The target was the LytTr DNA-binding domain-containing protein from Lachnospiraceae.

Target sequence: MKDMVEIEVVLDERYTDPLVTIRTRSNTQQVENIIYAIEDASHSDFPQIAAVKDEVVVFVPQRDIVRVHTEGRKVVIQTEEDVFTVKRTLAGLEDVLNPSRFLRISQSEIINLYKVRSFDFNLAGTIGVEFDCGIKSWASRSRVKQIKALLKHNSIKGV

Starting minibinder sequence: MTAEEYQIIIDALEREIERISATMAPLIAFATENLEEDGEEVERVHTRLDILNYDKGYLEILLRRAKRKQARAREEAAQ

Computed backbone of the complex, before any changes:
Amino acid sequence: MKDMVEIEVVLDERYTDPLVTIRTRSNTQQVENIIYAIEDASHSDFPQIAAVKDEVVVFVPQRDIVRVHTEGRKVVIQTEEDVFTVKRTLAGLEDVLNPSRFLRISQSEIINLYKVRSFDFNLAGTIGVEFDCGIKSWASRSRVKQIKALLKHNSIKGV
Amino acid sequence: MTAEEYQIIIDALEREIERISATMAPLIAFATENLEEDGEEVERVHTRLDILNYDKGYLEILLRRAKRKQARAREEAAQ
């Protein structure tokens, strides 16, 4: 029972990304193995998405994306705080987005399932999608079986 | 491995990271200058930036690992 690493989580708004501090008497192989595990957990298997905001190219982490949808001729990434333009098709984005987290719900929209608060199946002709942040979207009725299957499946890819 | 052998690896990783950054710079400039353009060329540039940025990030992880291993090798040699 005494080979356990003590872990403390301190919440501090100054850190936009986590800081990990390892306090140890010496830098052993065990410590190196812990560092490897942290680095692997912090590095995504899926690329950030190049997008444009305010005439600047930025890279958007997939975990921040709420939805991707068309607005006129443009494809737009929406996060909780910002909107970005992406110079790729929804089909092209579907190929690089994490398939265990993102679902194409219509010809014009891909959603992040991890950002969805609820689905409303009682609407005529559509499925209501409400995100945790309050944004709403609508899925094609043809997606009912796929969405219900995802909600009943107890395995989540990438875990 | 010795600290000197790790330095060879570190130098190679730093060169490759710099090469990727240099490759990305004109693509970013192209994307910034063609904000209103659409089409396969612009899409290809954005797709390539995704790949290069991912590869760069992975190499940066490997670089940090090599530097830690080098520091450990120096510490062990001093004992």

All structures and outcomes described here were computed with a structure prediction model rather than measured, and real binding may differ.

In the first step, the binder replacements Y58T and R72K weakened predicted binding. Y58 had rested against target H43, and R72 had hydrogen-bonded to target Q29. The shorter side chains may have lacked the reach for these contacts, but the variant could not be placed reliably on the target. The starting design remained the parent sequence, the best so far and the basis for the next step.

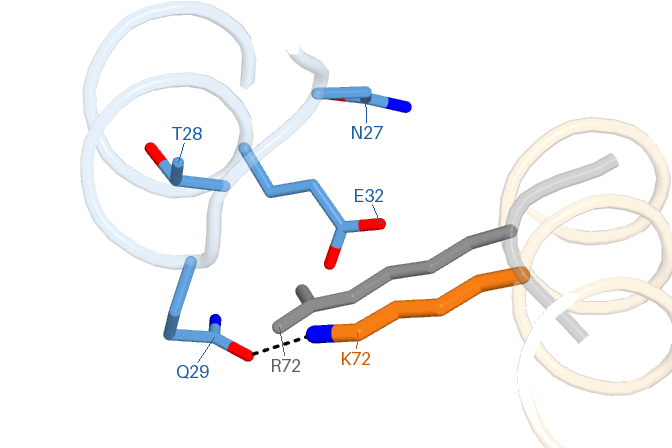
R72K near target Q29 and E32, with the old side chain gray, the new one orange and target residues blue. In every panel, a dashed line is a polar contact in that particular model; some don't hold up in repeat predictions, and the text doesn't count them.

Step 2 combined E37G, D50L and R68N, and predicted affinity fell sharply. Binder D50 had formed a salt bridge with target R88 and a hydrogen bond to the backbone of target A50, while binder R68 had paired with target E32 and E39. E37 had bonded through its backbone to target K87. No dependable complex emerged, plausibly because leucine and asparagine could not supply the matching charges.

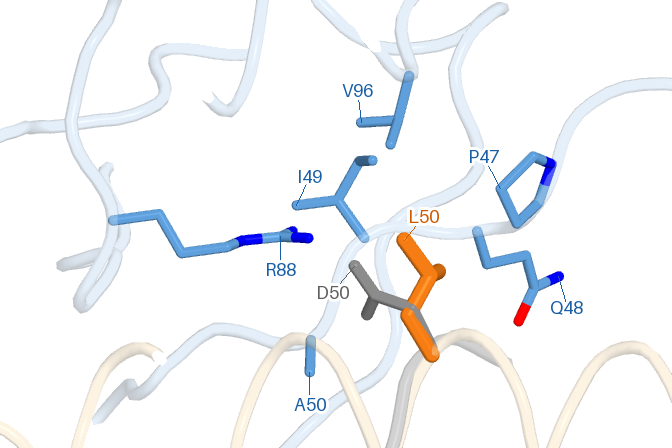
D50L, overlaid on the parent's pose, near target I49, A50 and R88.

With A31D and E36H in step 3, the design was far less likely to bind, by the model. Binder A31 had only grazed target V57, as E36 had target K87. Placing a charged aspartate beside a hydrophobic valine may have been costly, although the variant's position was too uncertain to confirm this.

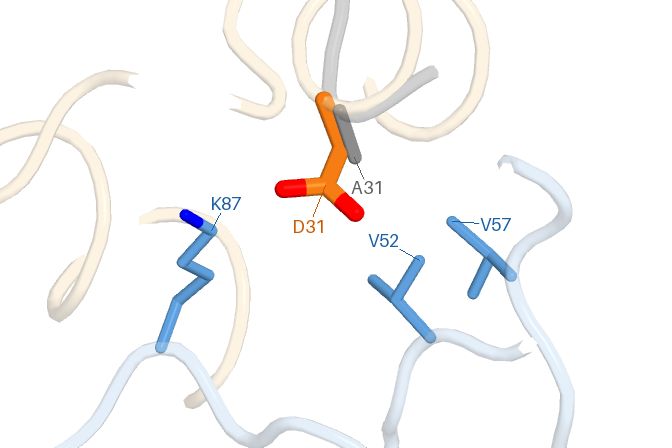
A31D near target V52, V57 and K87.

Step 4, R65Y with R72H, left predicted binding about the same. Binder Y65 gave up the arginine's salt bridges to target E39 and D40, but stayed against Y36 and hydrogen-bonded to N33. Binder H72 traded target Q29 for a bond to the N27 backbone and packing against T28 and E32. New contacts, including those of binder Y58 and I61 with target Y36, apparently offset the losses. The parent sequence was retained.

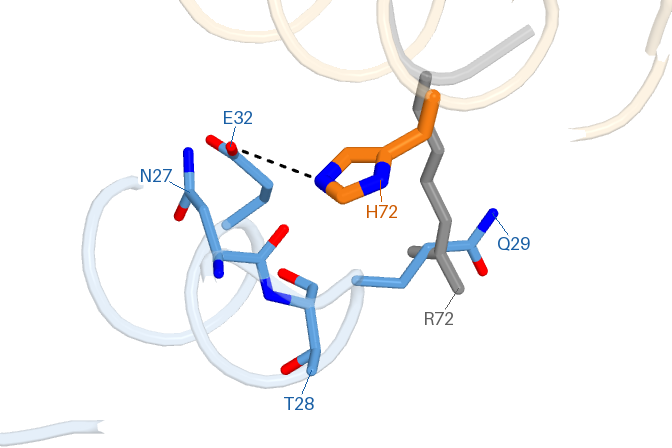
R72H near target N27, T28, Q29 and E32.

In step 5, E37W, V42I and I61K were together predicted to destabilize the complex. Binder E37 and V42 had both contacted target K87, and binder I61 had lain against target E39 and H43. The model settled on no clear arrangement, leaving crowding near K87 and the loss of compact nonpolar packing at position 61 as possible causes.

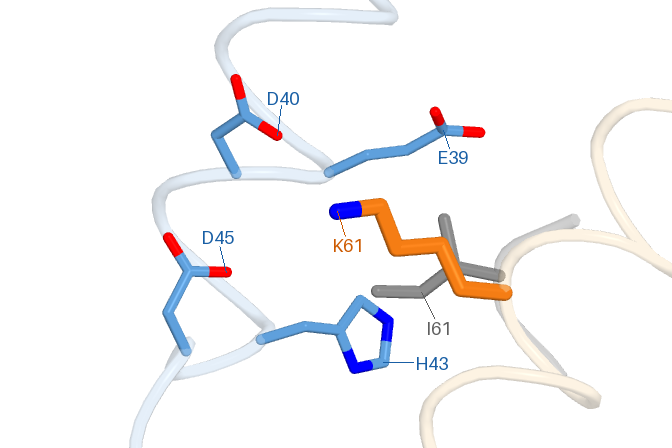
I61K near target E39, D40 and H43.

Predicted affinity fell with R68H and K69M in step 6. Binder K69 had no consistent partner, whereas R68 had bridged target E32 and E39 and leaned on I35. Histidine is shorter than arginine and mostly uncharged, so losing those salt bridges was the likelier cause, though no reliable structure was available to show it.

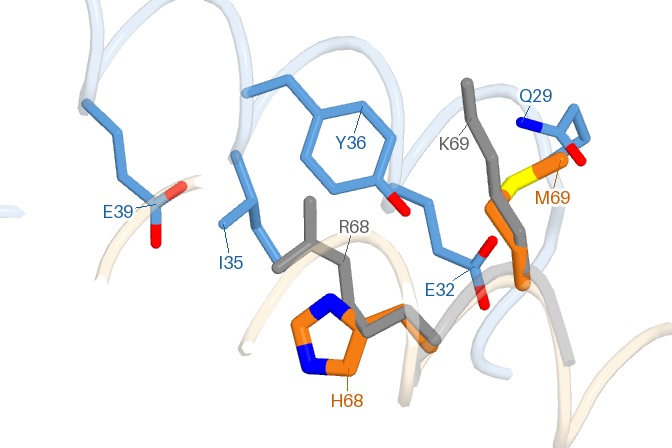
R68H and K69M near target E32, I35, Y36 and E39.

Step 7 introduced N53M, Y54N and Y58S, and predicted binding was much weaker. Binder N53 had hydrogen-bonded to target Q48 and touched F59, and the tyrosines had between them covered target loop residues H43, D45 and P47. The new contacts could not be determined, but small polar side chains would probably have left much of that loop uncovered.

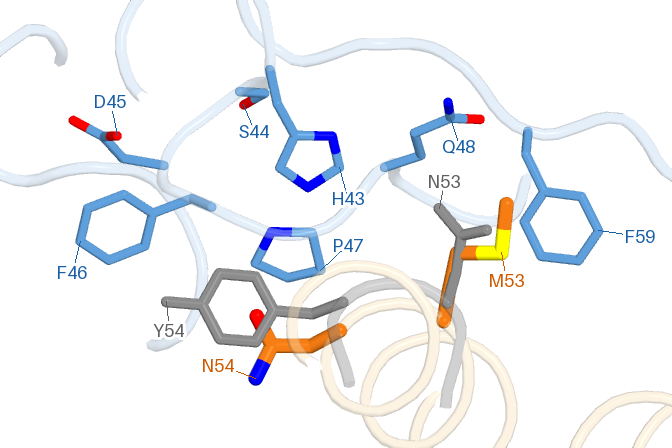
Y54N and N53M near target H43, D45, P47, Q48 and F59.

The step 8 set of E43D, N53F and E75S was predicted to be very harmful. Binder E43 had lain against target R88, while binder E75 had scarcely reached target N27. Phenylalanine at position 53 could not reproduce the hydrogen bond to target Q48 and may have been too bulky beside F59. Without a trustworthy pose, this remained an inference.

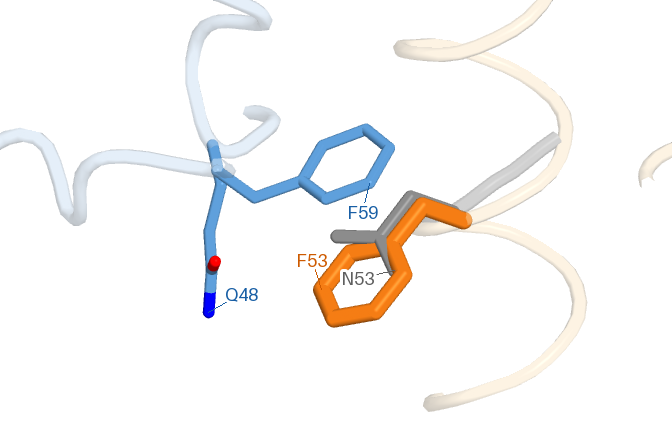
N53F near target Q48 and F59.

E36Q and R65H, in step 9, were predicted to be harmless but brought no gain. Binder Q36 still only brushed target K87, and H65 kept the packing on target Y36 without the arginine's salt bridges. Binder R64 picked up target E39, while binder R68 lost its bridge to target E32 and binder I28 left target V57. As in step 4, the charge at position 65 seemed dispensable. Neither replacement was kept.

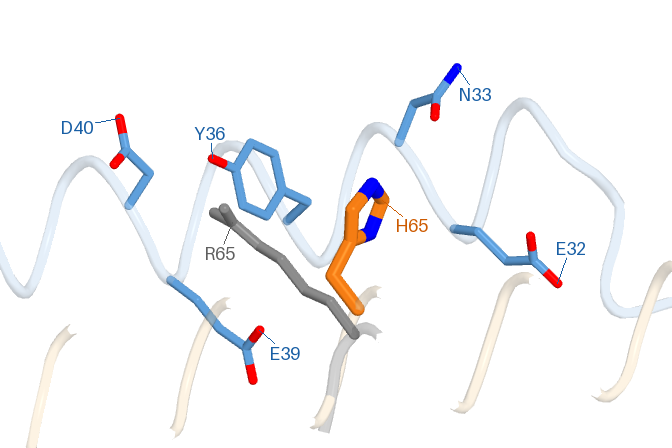
R65H near target Y36, E39 and D40.

Step 10 paired E36W with L49M and made the design less likely to bind, by the model. Binder L49 had sat against target F59, and E36 had been at the margin of the interface near target K87. The variant had no well-defined placement, and the old contacts did not reveal which replacement was responsible.

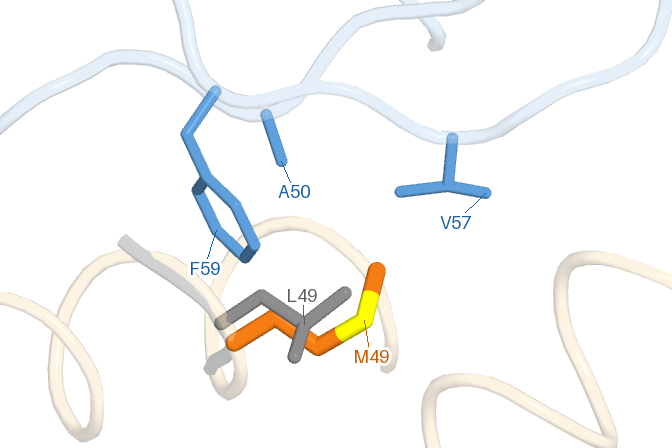
L49M near target A50, V57 and F59.

Step 11 introduced H46Y and Y58R, and predicted binding was much stronger. Binder H46 had packed only against target K87, whereas Y46 also reached A50, A51 and V52 on a target strand, along with R88. Binder R58 made only glancing contact with target D40 and H43, in place of the tyrosine's packing on H43. The larger ring spanning strand and loop at position 46 was the likelier source of the gain, although neither replacement was tested alone. Both entered the parent sequence.

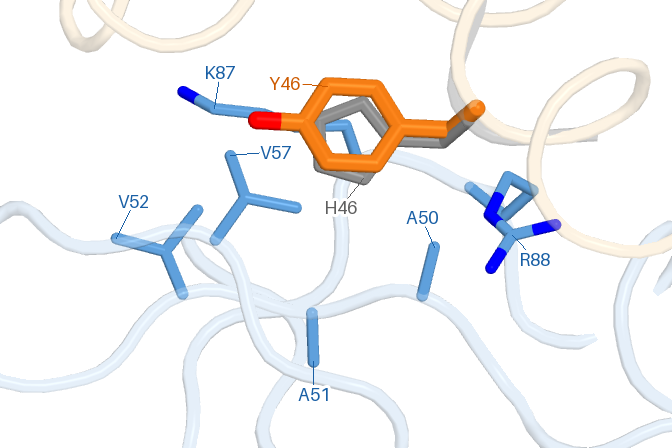
H46Y near target A50, A51, V52, K87 and R88.

With Y46D and D50E in step 12, predicted affinity dropped steeply. Aspartate removed the ring that had covered target A50, V52 and K87, and the longer glutamate may have disturbed the bonds from binder position 50 to target A50 and R88. No credible pose was found. Negative charge near the basic target loop was apparently not enough by itself.

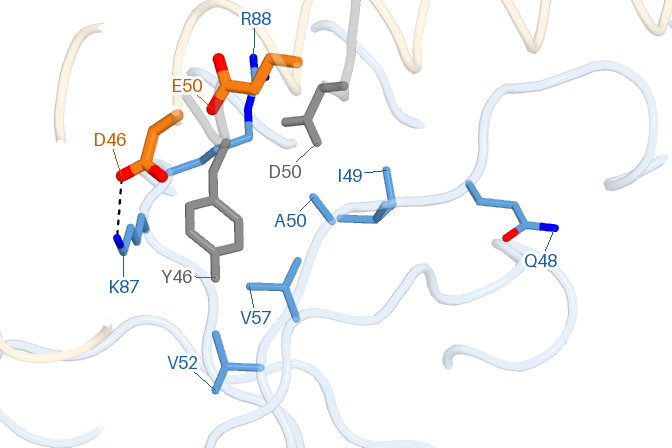
Y46D and D50E near target A50, V52, K87 and R88.

In step 13, E43R, L49E and I61L were predicted to destabilize the complex severely. The original side chains had contacted target R88, F59 and H43, respectively. Although the new arrangement was uncertain, arginine may have been repelled by R88, and glutamate would have been a poor partner for the nonpolar ring of F59.

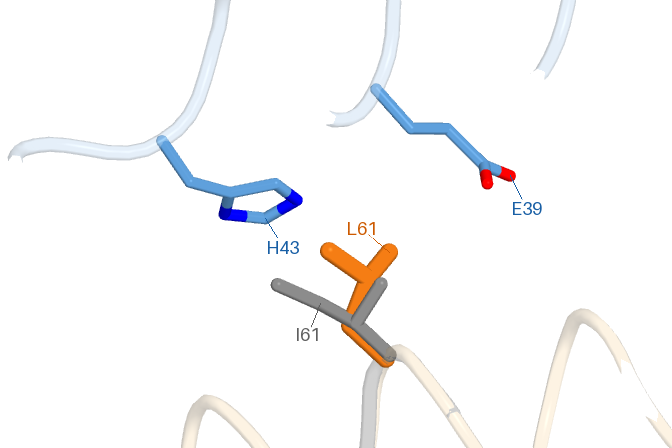
I61L, overlaid on the parent's pose, near target E39 and H43.

Step 14, E36V with Y54L, gave far weaker predicted binding. Binder L54 still met target D45, F46 and P47, and V36 stayed at the fringe of target K87, but the neighbouring binder E37 lost its backbone hydrogen bond to K87. A shifted binder loop or the loss of a flat aromatic surface may have mattered, yet the contacts did not account for so large an effect.

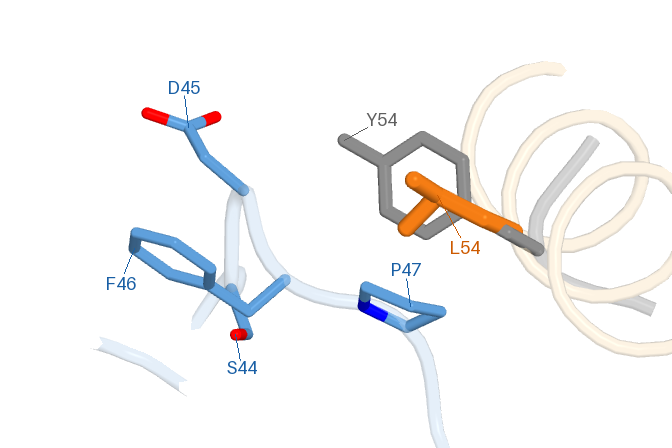
Y54L near target D45, F46 and P47.

The replacements of step 15, D38E and E43I, were predicted to be harmful. Binder D38 had formed a salt bridge with target K87, which E38 hardly contacted despite carrying the same charge. Binder I43 lost the glutamate's packing against target R88. Both changes appeared to loosen the hold on this basic loop.

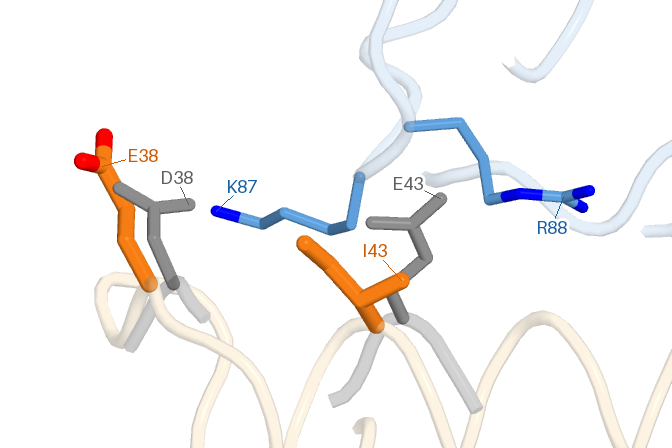
E43I and D38E near target K87 and R88.

R58L and I61G lowered predicted affinity in step 16. Binder L58 settled against target H43, but G61 lost the isoleucine's contact there, and binder R65 lost its salt bridges to target E39 and D40. Glycine has no side chain to pack and tends to destabilize helices, which may have explained the wider loss.

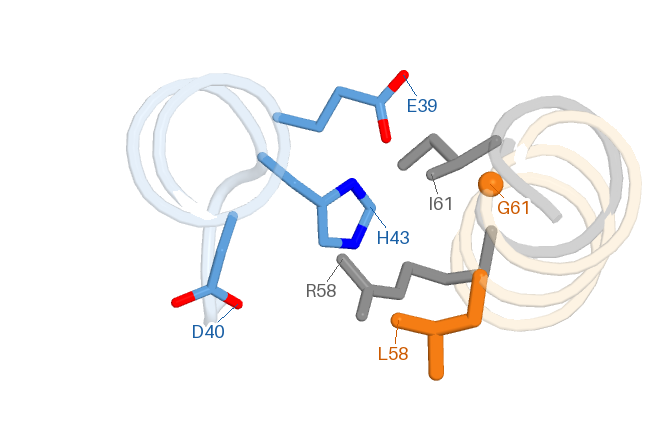
R58L and I61G near target E39, D40 and H43.

Step 17 combined P26R, I51V and K69Q, and predicted affinity rose. Binder Q69 packed against target E32, whereas the lysine had only skimmed Y36. Binder R72 gained a hydrogen bond to the backbone of target N27, although binder Y46 and R65 lost contacts with target A51 and D40, respectively. Positions 26 and 51 had no lasting target contact before or after, so any benefit there was probably indirect, such as a steadier first helix without proline. All three replacements were carried into the parent sequence.

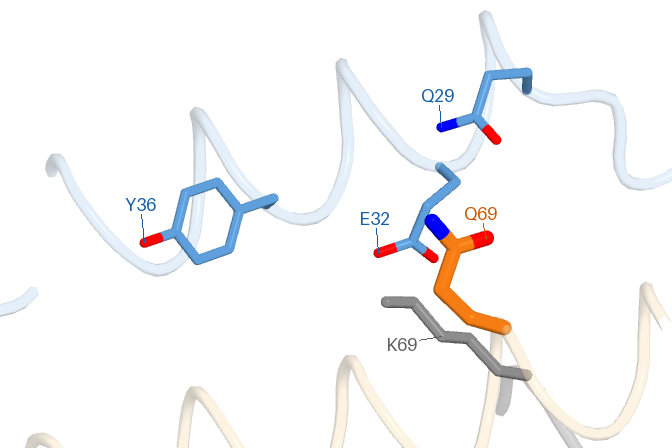
K69Q near target Q29, E32 and Y36.

In step 18, L49M, I61V and R72M weakened predicted binding. Binder M49 reached target A50 and V57 as well as F59, but the smaller V61 kept target Y36 while losing E39 and H43. Binder M72 still packed nearby, without the arginine's hydrogen bonds to target N27 and Q29. These losses seemed to outweigh any benefit of broader contact at position 49, and the parent sequence stood.

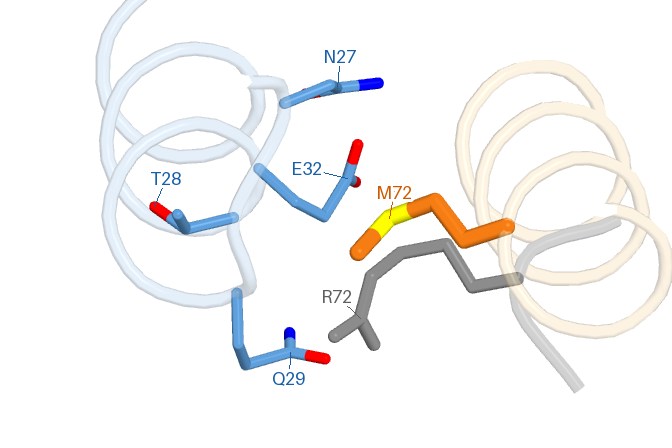
R72M near target N27, T28, Q29 and E32.

The best design came from step 17. It carried P26R, H46Y, I51V, Y58R and K69Q, and its predicted binding was much stronger than that of the starting design.

Final sequence: MTAEEYQIIIDALEREIERISATMARLIAFATENLEEDGEEVERVYTRLDVLNYDKGRLEILLRRAKRQQARAREEAAQ

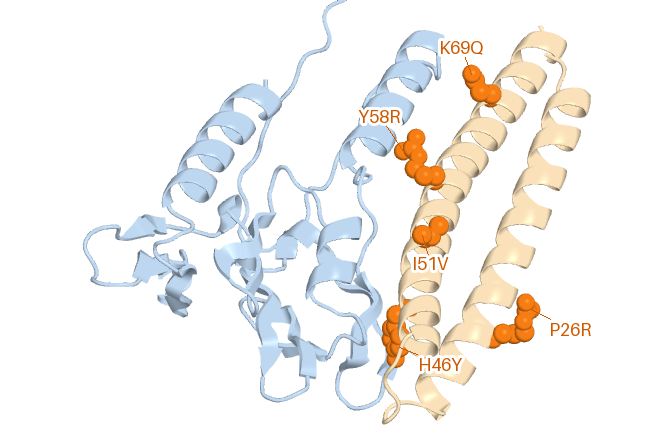
The final complex, with the target pale blue, the binder pale orange and side chains that differ from the start as orange spheres.

Overall, the predictions favored a binder whose second helix matched the changing chemistry of the target surface, although replacements were always tested in groups and individual roles were inferred. At the basic target loop of K87 and R88, they favored tyrosine at binder position 46, which also covered the adjacent strand, together with acidic D38, E43 and D50 and backbone hydrogen bonds from the binder loop. In the middle, they favored binder L49 and N53 against target F59, aromatic Y54 on the target loop from H43 to P47, and I61 against target Y36, E39 and H43. Binder M24 and I28 added nonpolar packing from the first helix.

Along the acidic target helix, the favored design used arginines, notably binder R68 against target E32 and E39 and binder R58 against target D40, with binder R72 donating hydrogen bonds to target N27 and Q29. Position 65 tolerated ring side chains that kept contact with target Y36. The predictions disfavored variants that put acidic residues at binder positions 31, 46 or 49, altered the acids facing the basic loop, replaced N53, Y54 or I61, or removed the charge of R68.